Side chains at the interface between a minibinder and a lipocalin-like protein

The target, a lipocalin-like protein: MRKIMYALVLFALATPLLASDDSFAGTWKLNAEKTKYTTGTPSKDVTIVIEEQGDNVQVTATGTYVDGSPLSVKYTIPAKGGMGTVETGDFDGISSKMVGKHTRELRYMKDGKEIRTRRMVLSEDGKTMQSTVKGTNATGTKVSGTDFFDKQ

The starting binder, 72 residues long: SVNYEGFSEEELEETILRLIEEYIRKNGGNEEQIRRIMMRILEKAAKDAERLRSFIRFLERLIEDAEKHNAQ

The two are predicted to dock like this:
């Protein structure tokens, strides 16, 4: 194997262990069988990568929206909570609140208006994450439900 | 909480500017970056009074959360 390939793999594997201050750090894959919405339809094949970056946390999500179009979301939030920065997504503002070590709340804004909220809860063993959503999704449809994610 | 229904758009914008500075003061962090983000949101919200009021409520929650952190 090439040295570049080994370096990239080793760096990726080692870096998540050093991000222990953010309990949500890691790679998360949507569990479609457990995911349940009371209003609207969940996105498909979602993968979320959560990485600590100094005093911030970067979140990258990919997948498929309900209409079949590619889901691509990227934002940064302060590790301790507060106003974040949106690079890619159907929203232009985001804020976070750490309610506890295992619970993070997100509020999404577009054009000055709050459009969505999420409450993210880690399981006791840290291997699963629930993300309860309420508001409007990227295709403009109302949604209410809980996405379930498994840590990879 | 304050009833902003009677505020003019100018009064709402003035309130937003004050709340942005209050958030920055209580939250800390990268002052210039936070102000830049907030001003961009204000520009988009200035399309109508309901968006301005929504942004005020968003800021008030941010300030409340920052106060709880500082209370330790």
């Amino acid at each position: 194997m090439r040295k570049i390939m080994y370096a990239l793999v080793l760096f990726a594997l080692a870096t998540p262990l050093l991000a222990s201050d953010d309990s949500f750090a890691g790679t998360w894959k949507l569990n479609a069988e457990k995911t349940k919405y009371t209003t609207g339809t969940p996105s498909k094949d979602v993968t979320i990568v959560i990485e600590e970056q100094g005093d911030n946390v970067q979140v990258t999500a990919t997948g498929t929206y309900v209409d079949g179009s590619p889901l691509s979301v990227k934002y940064t939030i302060p590790a301790k909570g507060g106003m974040g920065t949106v690079e890619t997504g159907d929203f232009d503002g985001i804020s976070s609140k750490m309610v506890g070590k295992h619970t993070r709340e997100l509020r999404y804004m577009k054009d000055g208006k709050e459009i969505r909220t999420r409450r993210m809860v880690l399981s006791e063993d840290g291997k699963t994450m629930q993300s309860t959503v309420k508001g409007t999704n990227a295709t403009g449809t109302k949604v209410s439900g809980t996405d379930f994610f498994d840590k990879q | 909480s304050v009833n902003y229904e009677g505020f003019s758009e100018e009064e709402l914008e003035e309130t937003i500017l004050r709340l942005i500075e209050e958030y920055i003061r209580k939250n800390g962090g990268n002052e210039e970056q936070i102000r830049r983000i907030m001003m961009r949101i204000l520009e988009k919200a200035a399309k109508d009074a309901e968006r301005l009021r929504s942004f005020i409520r968003f800021l008030e929650r941010l300030i409340e959360d920052a106060e709880k952190h500082n209370a330790q």

The site is a patch of strands and loops where the target's M83 and M109 offer nonpolar surface among charged residues such as D92, K97, R107 and D111. Three binder helices face it. All structures and binding effects here come from computation, with nothing measured.

Each design makes substitutions in the current lead, the best binder so far, and is compared with it. Residues belong to the binder unless assigned to the target.

F58, on helix 3, rests against target M83, S95, R107 and M109. With F58T, would the complex be more or less stable?

Prediction: Far less stable, with no reliable bound arrangement. Threonine is probably too small to cover the surface beneath the ring.

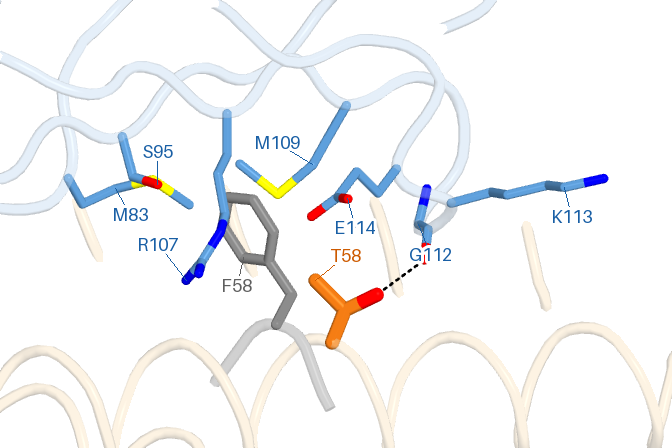
F58T near target M83, S95, R107 and M109, with the old side chain gray, the new one orange and target residues blue. These views use one predicted model apiece and draw its polar contacts as dashes; some don't hold up in repeat predictions, and the text doesn't count them.

R51 hydrogen-bonds to the backbone of target D111, and H69 touches target K80. Would the binder bind better or worse after R51L and H69R?

Prediction: Much worse, and its placement is uncertain. Leucine cannot make arginine's side-chain hydrogen bond, which may matter, but the two effects are not separated.

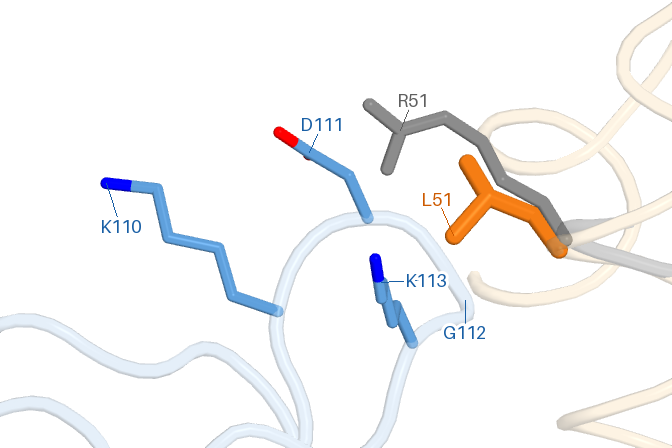
R51L, overlaid on the earlier pose, beside target K110, D111 and G112.

Y23 lies against target M83 and hydrogen-bonds to its backbone, while K44 forms a salt bridge with target D92 and touches target D111. Is the Y23I and K44S variant better than the current lead, worse, or the same?

Prediction: Far worse, with no dependable pose. Isoleucine lacks the hydroxyl and serine the charge, so either loss could be responsible.

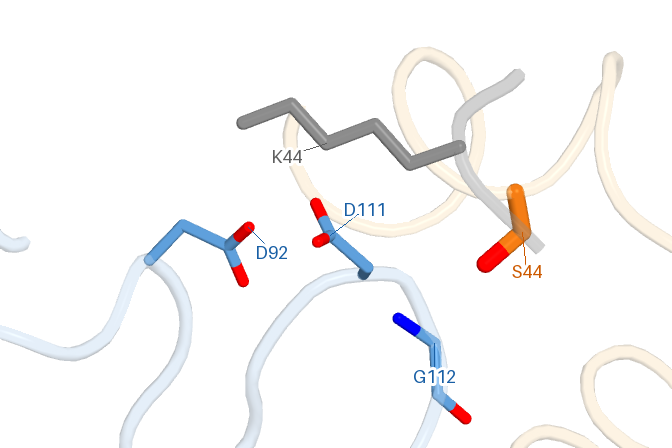
K44S, superimposed on the earlier pose, near target D92 and D111.

I37, on helix 2, contacts target M83 and T85. What is the impact of I37L on binding strength?

Prediction: It decreases sharply, and no clear binding mode emerges. The contacts do not explain why moving a methyl branch costs so much here.

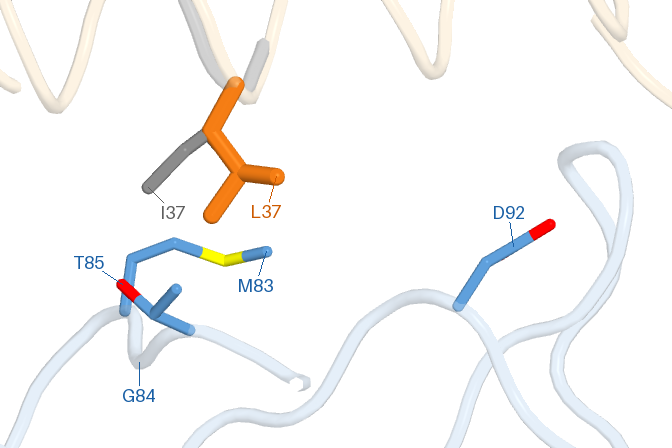
I37L, placed on the earlier pose, with target M83 and T85.

I41, also on helix 2, leans on target M109, and H69 on target K80. Are I41Q and H69R together a help, a hindrance, or neither?

Prediction: A help, and this design becomes the current lead. Q41 still touches target M109 and adds hydrogen bonds to the target's D92 side chain and D92 and G112 backbones. R69 only grazes the target's K80 to G82 loop. The amide plausibly satisfies polar groups that isoleucine cannot, though neither substitution is tested alone.

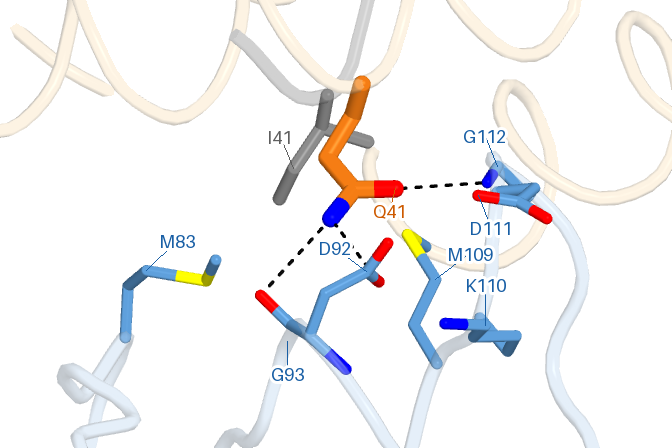
I41Q among target D92, M109 and G112.

L62, on helix 3, sits against target G82 and M83. Would L62W make the complex more or less stable?

Prediction: Much less stable, without a trustworthy pose. The indole may be too bulky so close to the target's backbone.

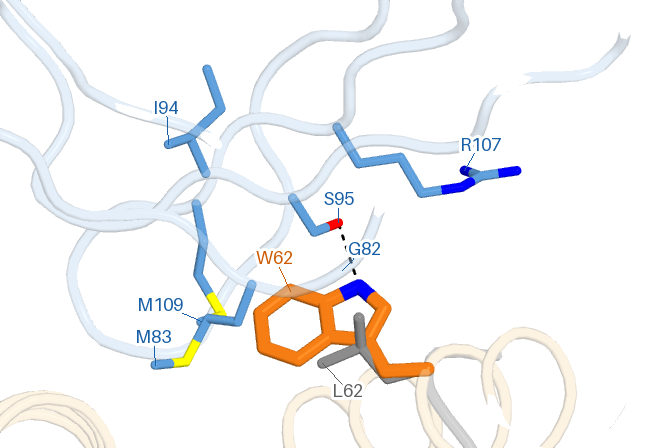
L62W beside target G82, M83 and S95.

K44 pairs with target D92 and touches target D111. F55 covers target M109 and shares a backbone hydrogen bond with target G112. Would binding be better or worse after K44R and F55Y?

Prediction: Far worse, and the binder cannot be placed reliably. Charge and aromaticity are preserved, so the larger guanidinium or the added hydroxyl may fit poorly.

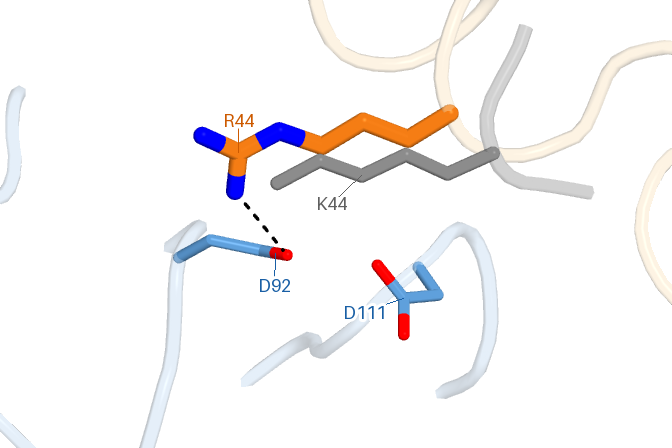
K44R with target D92 and D111.

M38, on helix 2, touches target M83. Is the M38L variant better than the current lead, worse, or the same?

Prediction: Far better, so M38L is carried forward. L38 contacts the same methionine, and R69 now settles against target K80. The contacts hardly explain so large a gain, but leucine is less flexible and suits a helix, so it may pack at lower cost.

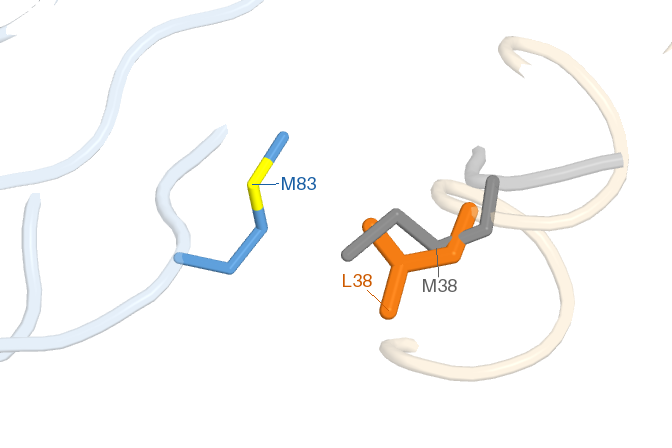
M38L next to target M83.

Q41 hydrogen-bonds to target D92 and G112 and touches target M109. What does Q41Y do to binding strength?

Prediction: It falls steeply. Y41 lies against target D92 and G93 and keeps the bond to that aspartate's backbone, but loses glutamine's other hydrogen bonds. Both it and F55 lose contact with target M109. The ring apparently cannot bridge the site as the amide does.

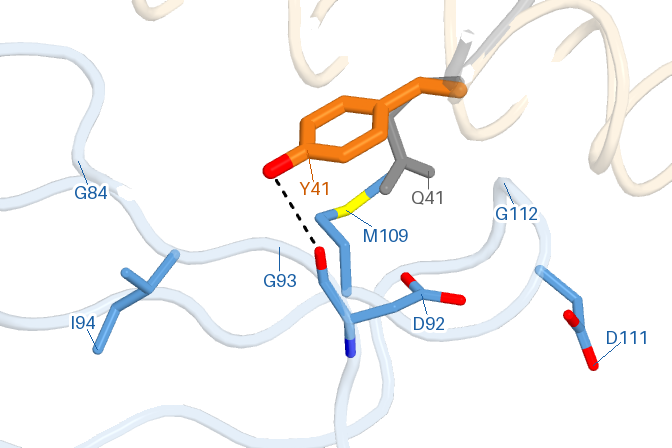
Q41Y near target D92, G93, M109 and G112.

E50 forms a salt bridge with target K113, while F55 meets target M109 and G112. What is your verdict on E50Q with F55W: help, hindrance, or neither?

Prediction: A major hindrance, leaving the binding mode unresolved. Removing the charge, enlarging the ring, or both could be at fault.

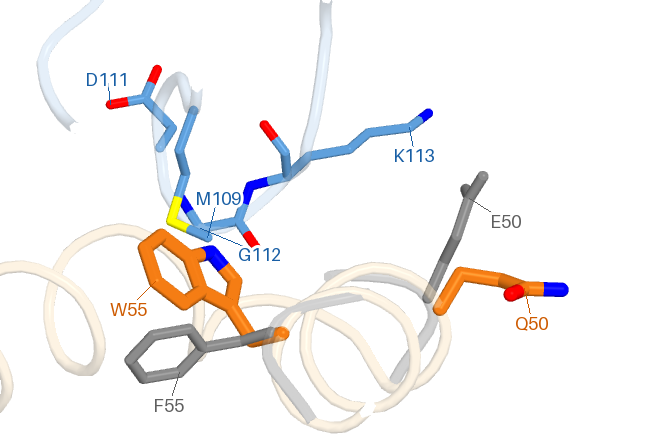
F55W and E50Q, overlaid on the earlier pose, with target M109, G112 and K113.

Y23 and F58 both touch target M83, and F58 also reaches target S95, R107 and M109. With Y23W and F58Q, would the complex be more or less stable?

Prediction: Far less stable, with no convincing pose. Losing the ring at 58 echoes F58T, although losing the tyrosine hydroxyl may contribute too.

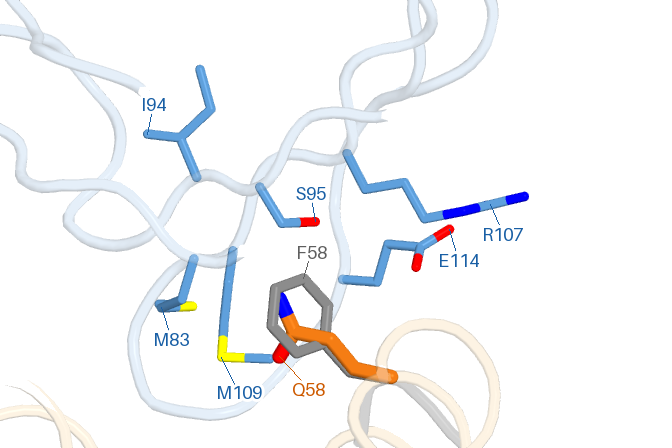
F58Q, set on the earlier pose, among target M83, S95, R107 and M109.

F58 spans that same patch, and R69 rests on target K80. Would the binder bind better or worse after F58L and R69N?

Prediction: Much worse. L58 touches target M109, G112 and K113, and N69 meets target K97. Despite new contacts elsewhere, including a salt bridge from K44 to target D111, Q41 loses its bonds to the target backbone and E50 its salt bridge. The interface seems to shift, perhaps because leucine underfills the patch.

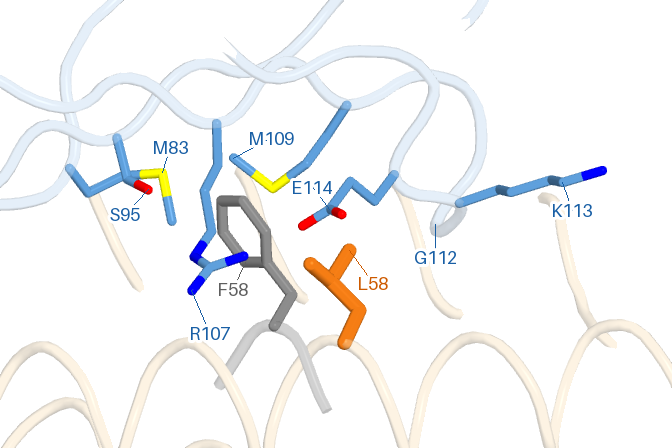
F58L with target M83, M109, G112 and K113.

E50 and D65 form salt bridges with target K113 and K97, respectively. Is the E50Y and D65E variant better than the current lead, worse, or the same?

Prediction: Far worse, and its position on the target is unclear. Tyrosine removes one charge pair, and the longer glutamate may misalign the other.

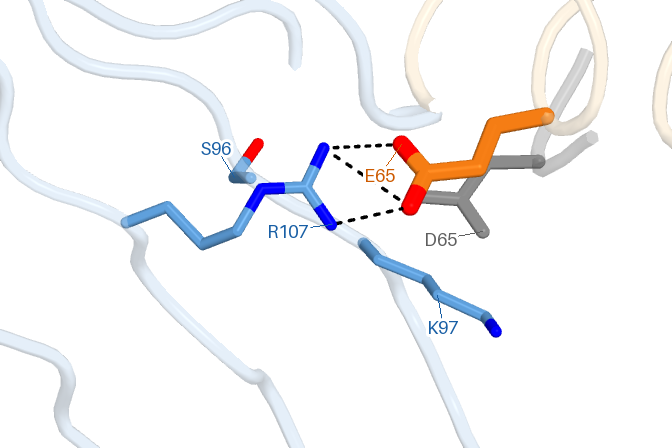
D65E near target K97 and R107.

Y23 bonds to the backbone of target M83, while R61 lies against target R107 despite their like charges. How do Y23W and R61E affect binding strength?

Prediction: It drops greatly, with no reliable pose. Reversing the charge looks attractive, but R61 may supply useful packing, or Y23W may mask a benefit.

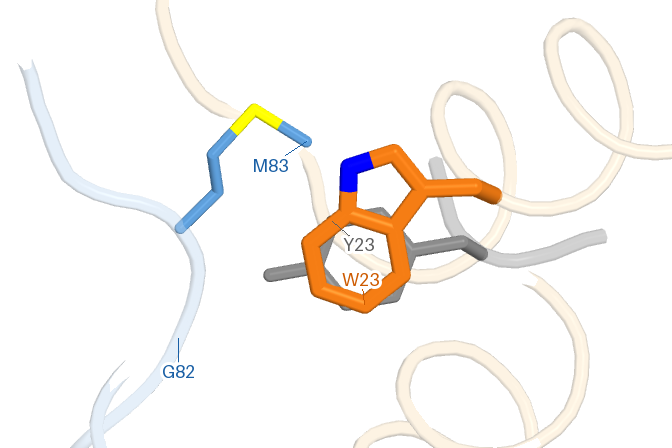
Y23W beside target G82 and M83.

With R61 against target R107 and D65 paired with target K97, would R61N plus D65L help, hinder, or do neither?

Prediction: They hinder severely, and no bound arrangement is secure. Any relief of repulsion is probably outweighed by lost packing or the lost salt bridge.

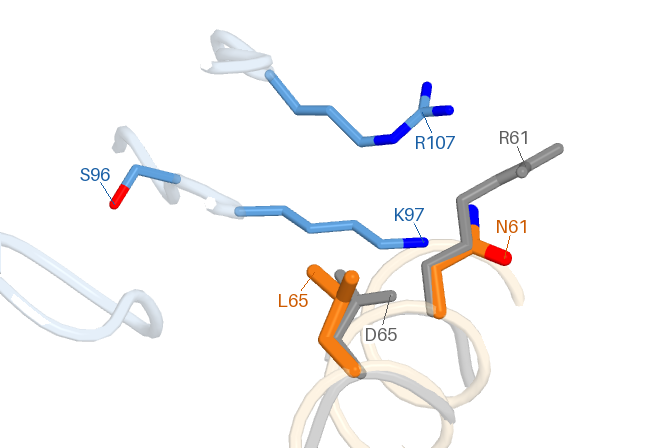
D65L and R61N, superimposed on the earlier pose, with target K97 and R107.

G29, in a loop, has no steady target contact, and I37 touches target M83 and T85. Would G29K with I37L make the complex more or less stable?

Prediction: More stable, and both substitutions join the current lead. K29 just brushes target D55, L37 retains only the contact with target T85, and R51 now rests on target D111. Since I37L alone fares badly in the starting binder, either K29 or the intervening substitutions presumably change the balance. The contacts do not say which.

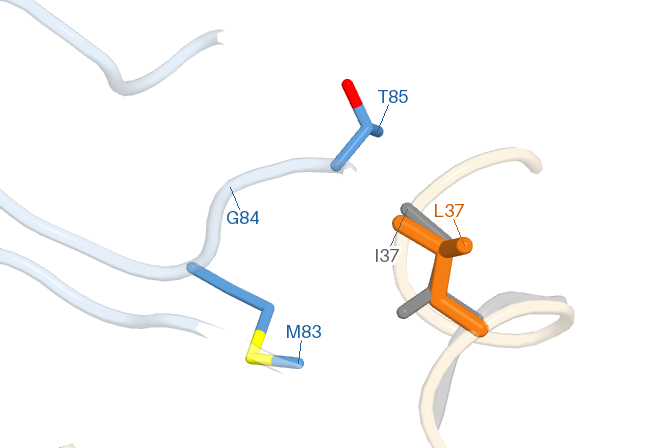
I37L near target M83, G84 and T85.

F58 covers target M83, S95, R107 and M109, while R61 touches target R107 and pairs with target E114. Would binding be better or worse after F58A and R61W?

Prediction: Far worse. W61 spreads over target S95, S96, K97, E105 and R107 without the salt bridge, and A58 reaches only target M109. Other contacts rearrange, with Q41 losing target M109 and its bond to the backbone of target D92. A ring at 61 apparently cannot replace one at 58.

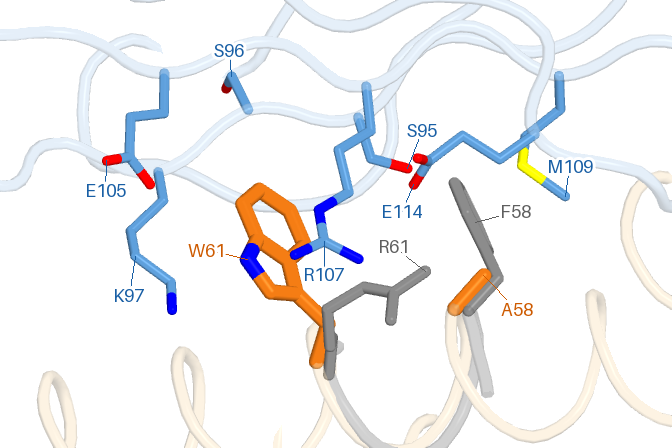
R61W and F58A with target S95, K97, E105, R107 and M109.

The best design overall carries G29K, I37L, M38L, I41Q and H69R, and is predicted to bind far better than the starting binder.

Its sequence: SVNYEGFSEEELEETILRLIEEYIRKNGKNEEQIRRLLMRQLEKAAKDAERLRSFIRFLERLIEDAEKRNAQ

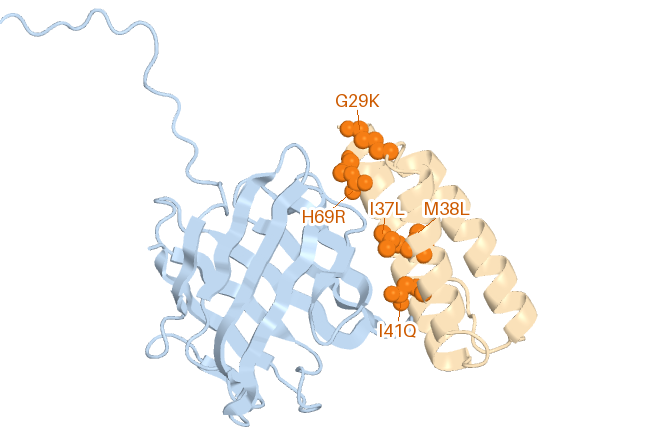
The final complex, with the target pale blue, the binder pale orange and side chains that differ from the start as orange spheres.

What, then, does this target want? The predictions favor nonpolar side chains fitted closely around its methionines: phenylalanine at 58 across target M83 and M109, leucine at 38, and leucine over tryptophan at 62. Beside them, they favor glutamine at 41, linking target D92 and G112. L37 succeeds only in combination, and the separate value of K29 and R69 is unknown.

They also favor keeping Y23, F55, R51 and R61, along with the salt bridges from K44, E50 and D65 to target D92, K113 and K97, although that evidence comes from paired substitutions. For predicted affinity, the things to avoid are shrinking 58, putting bulky rings at 41 or 62, and stripping away the charge pairs around the nonpolar patch.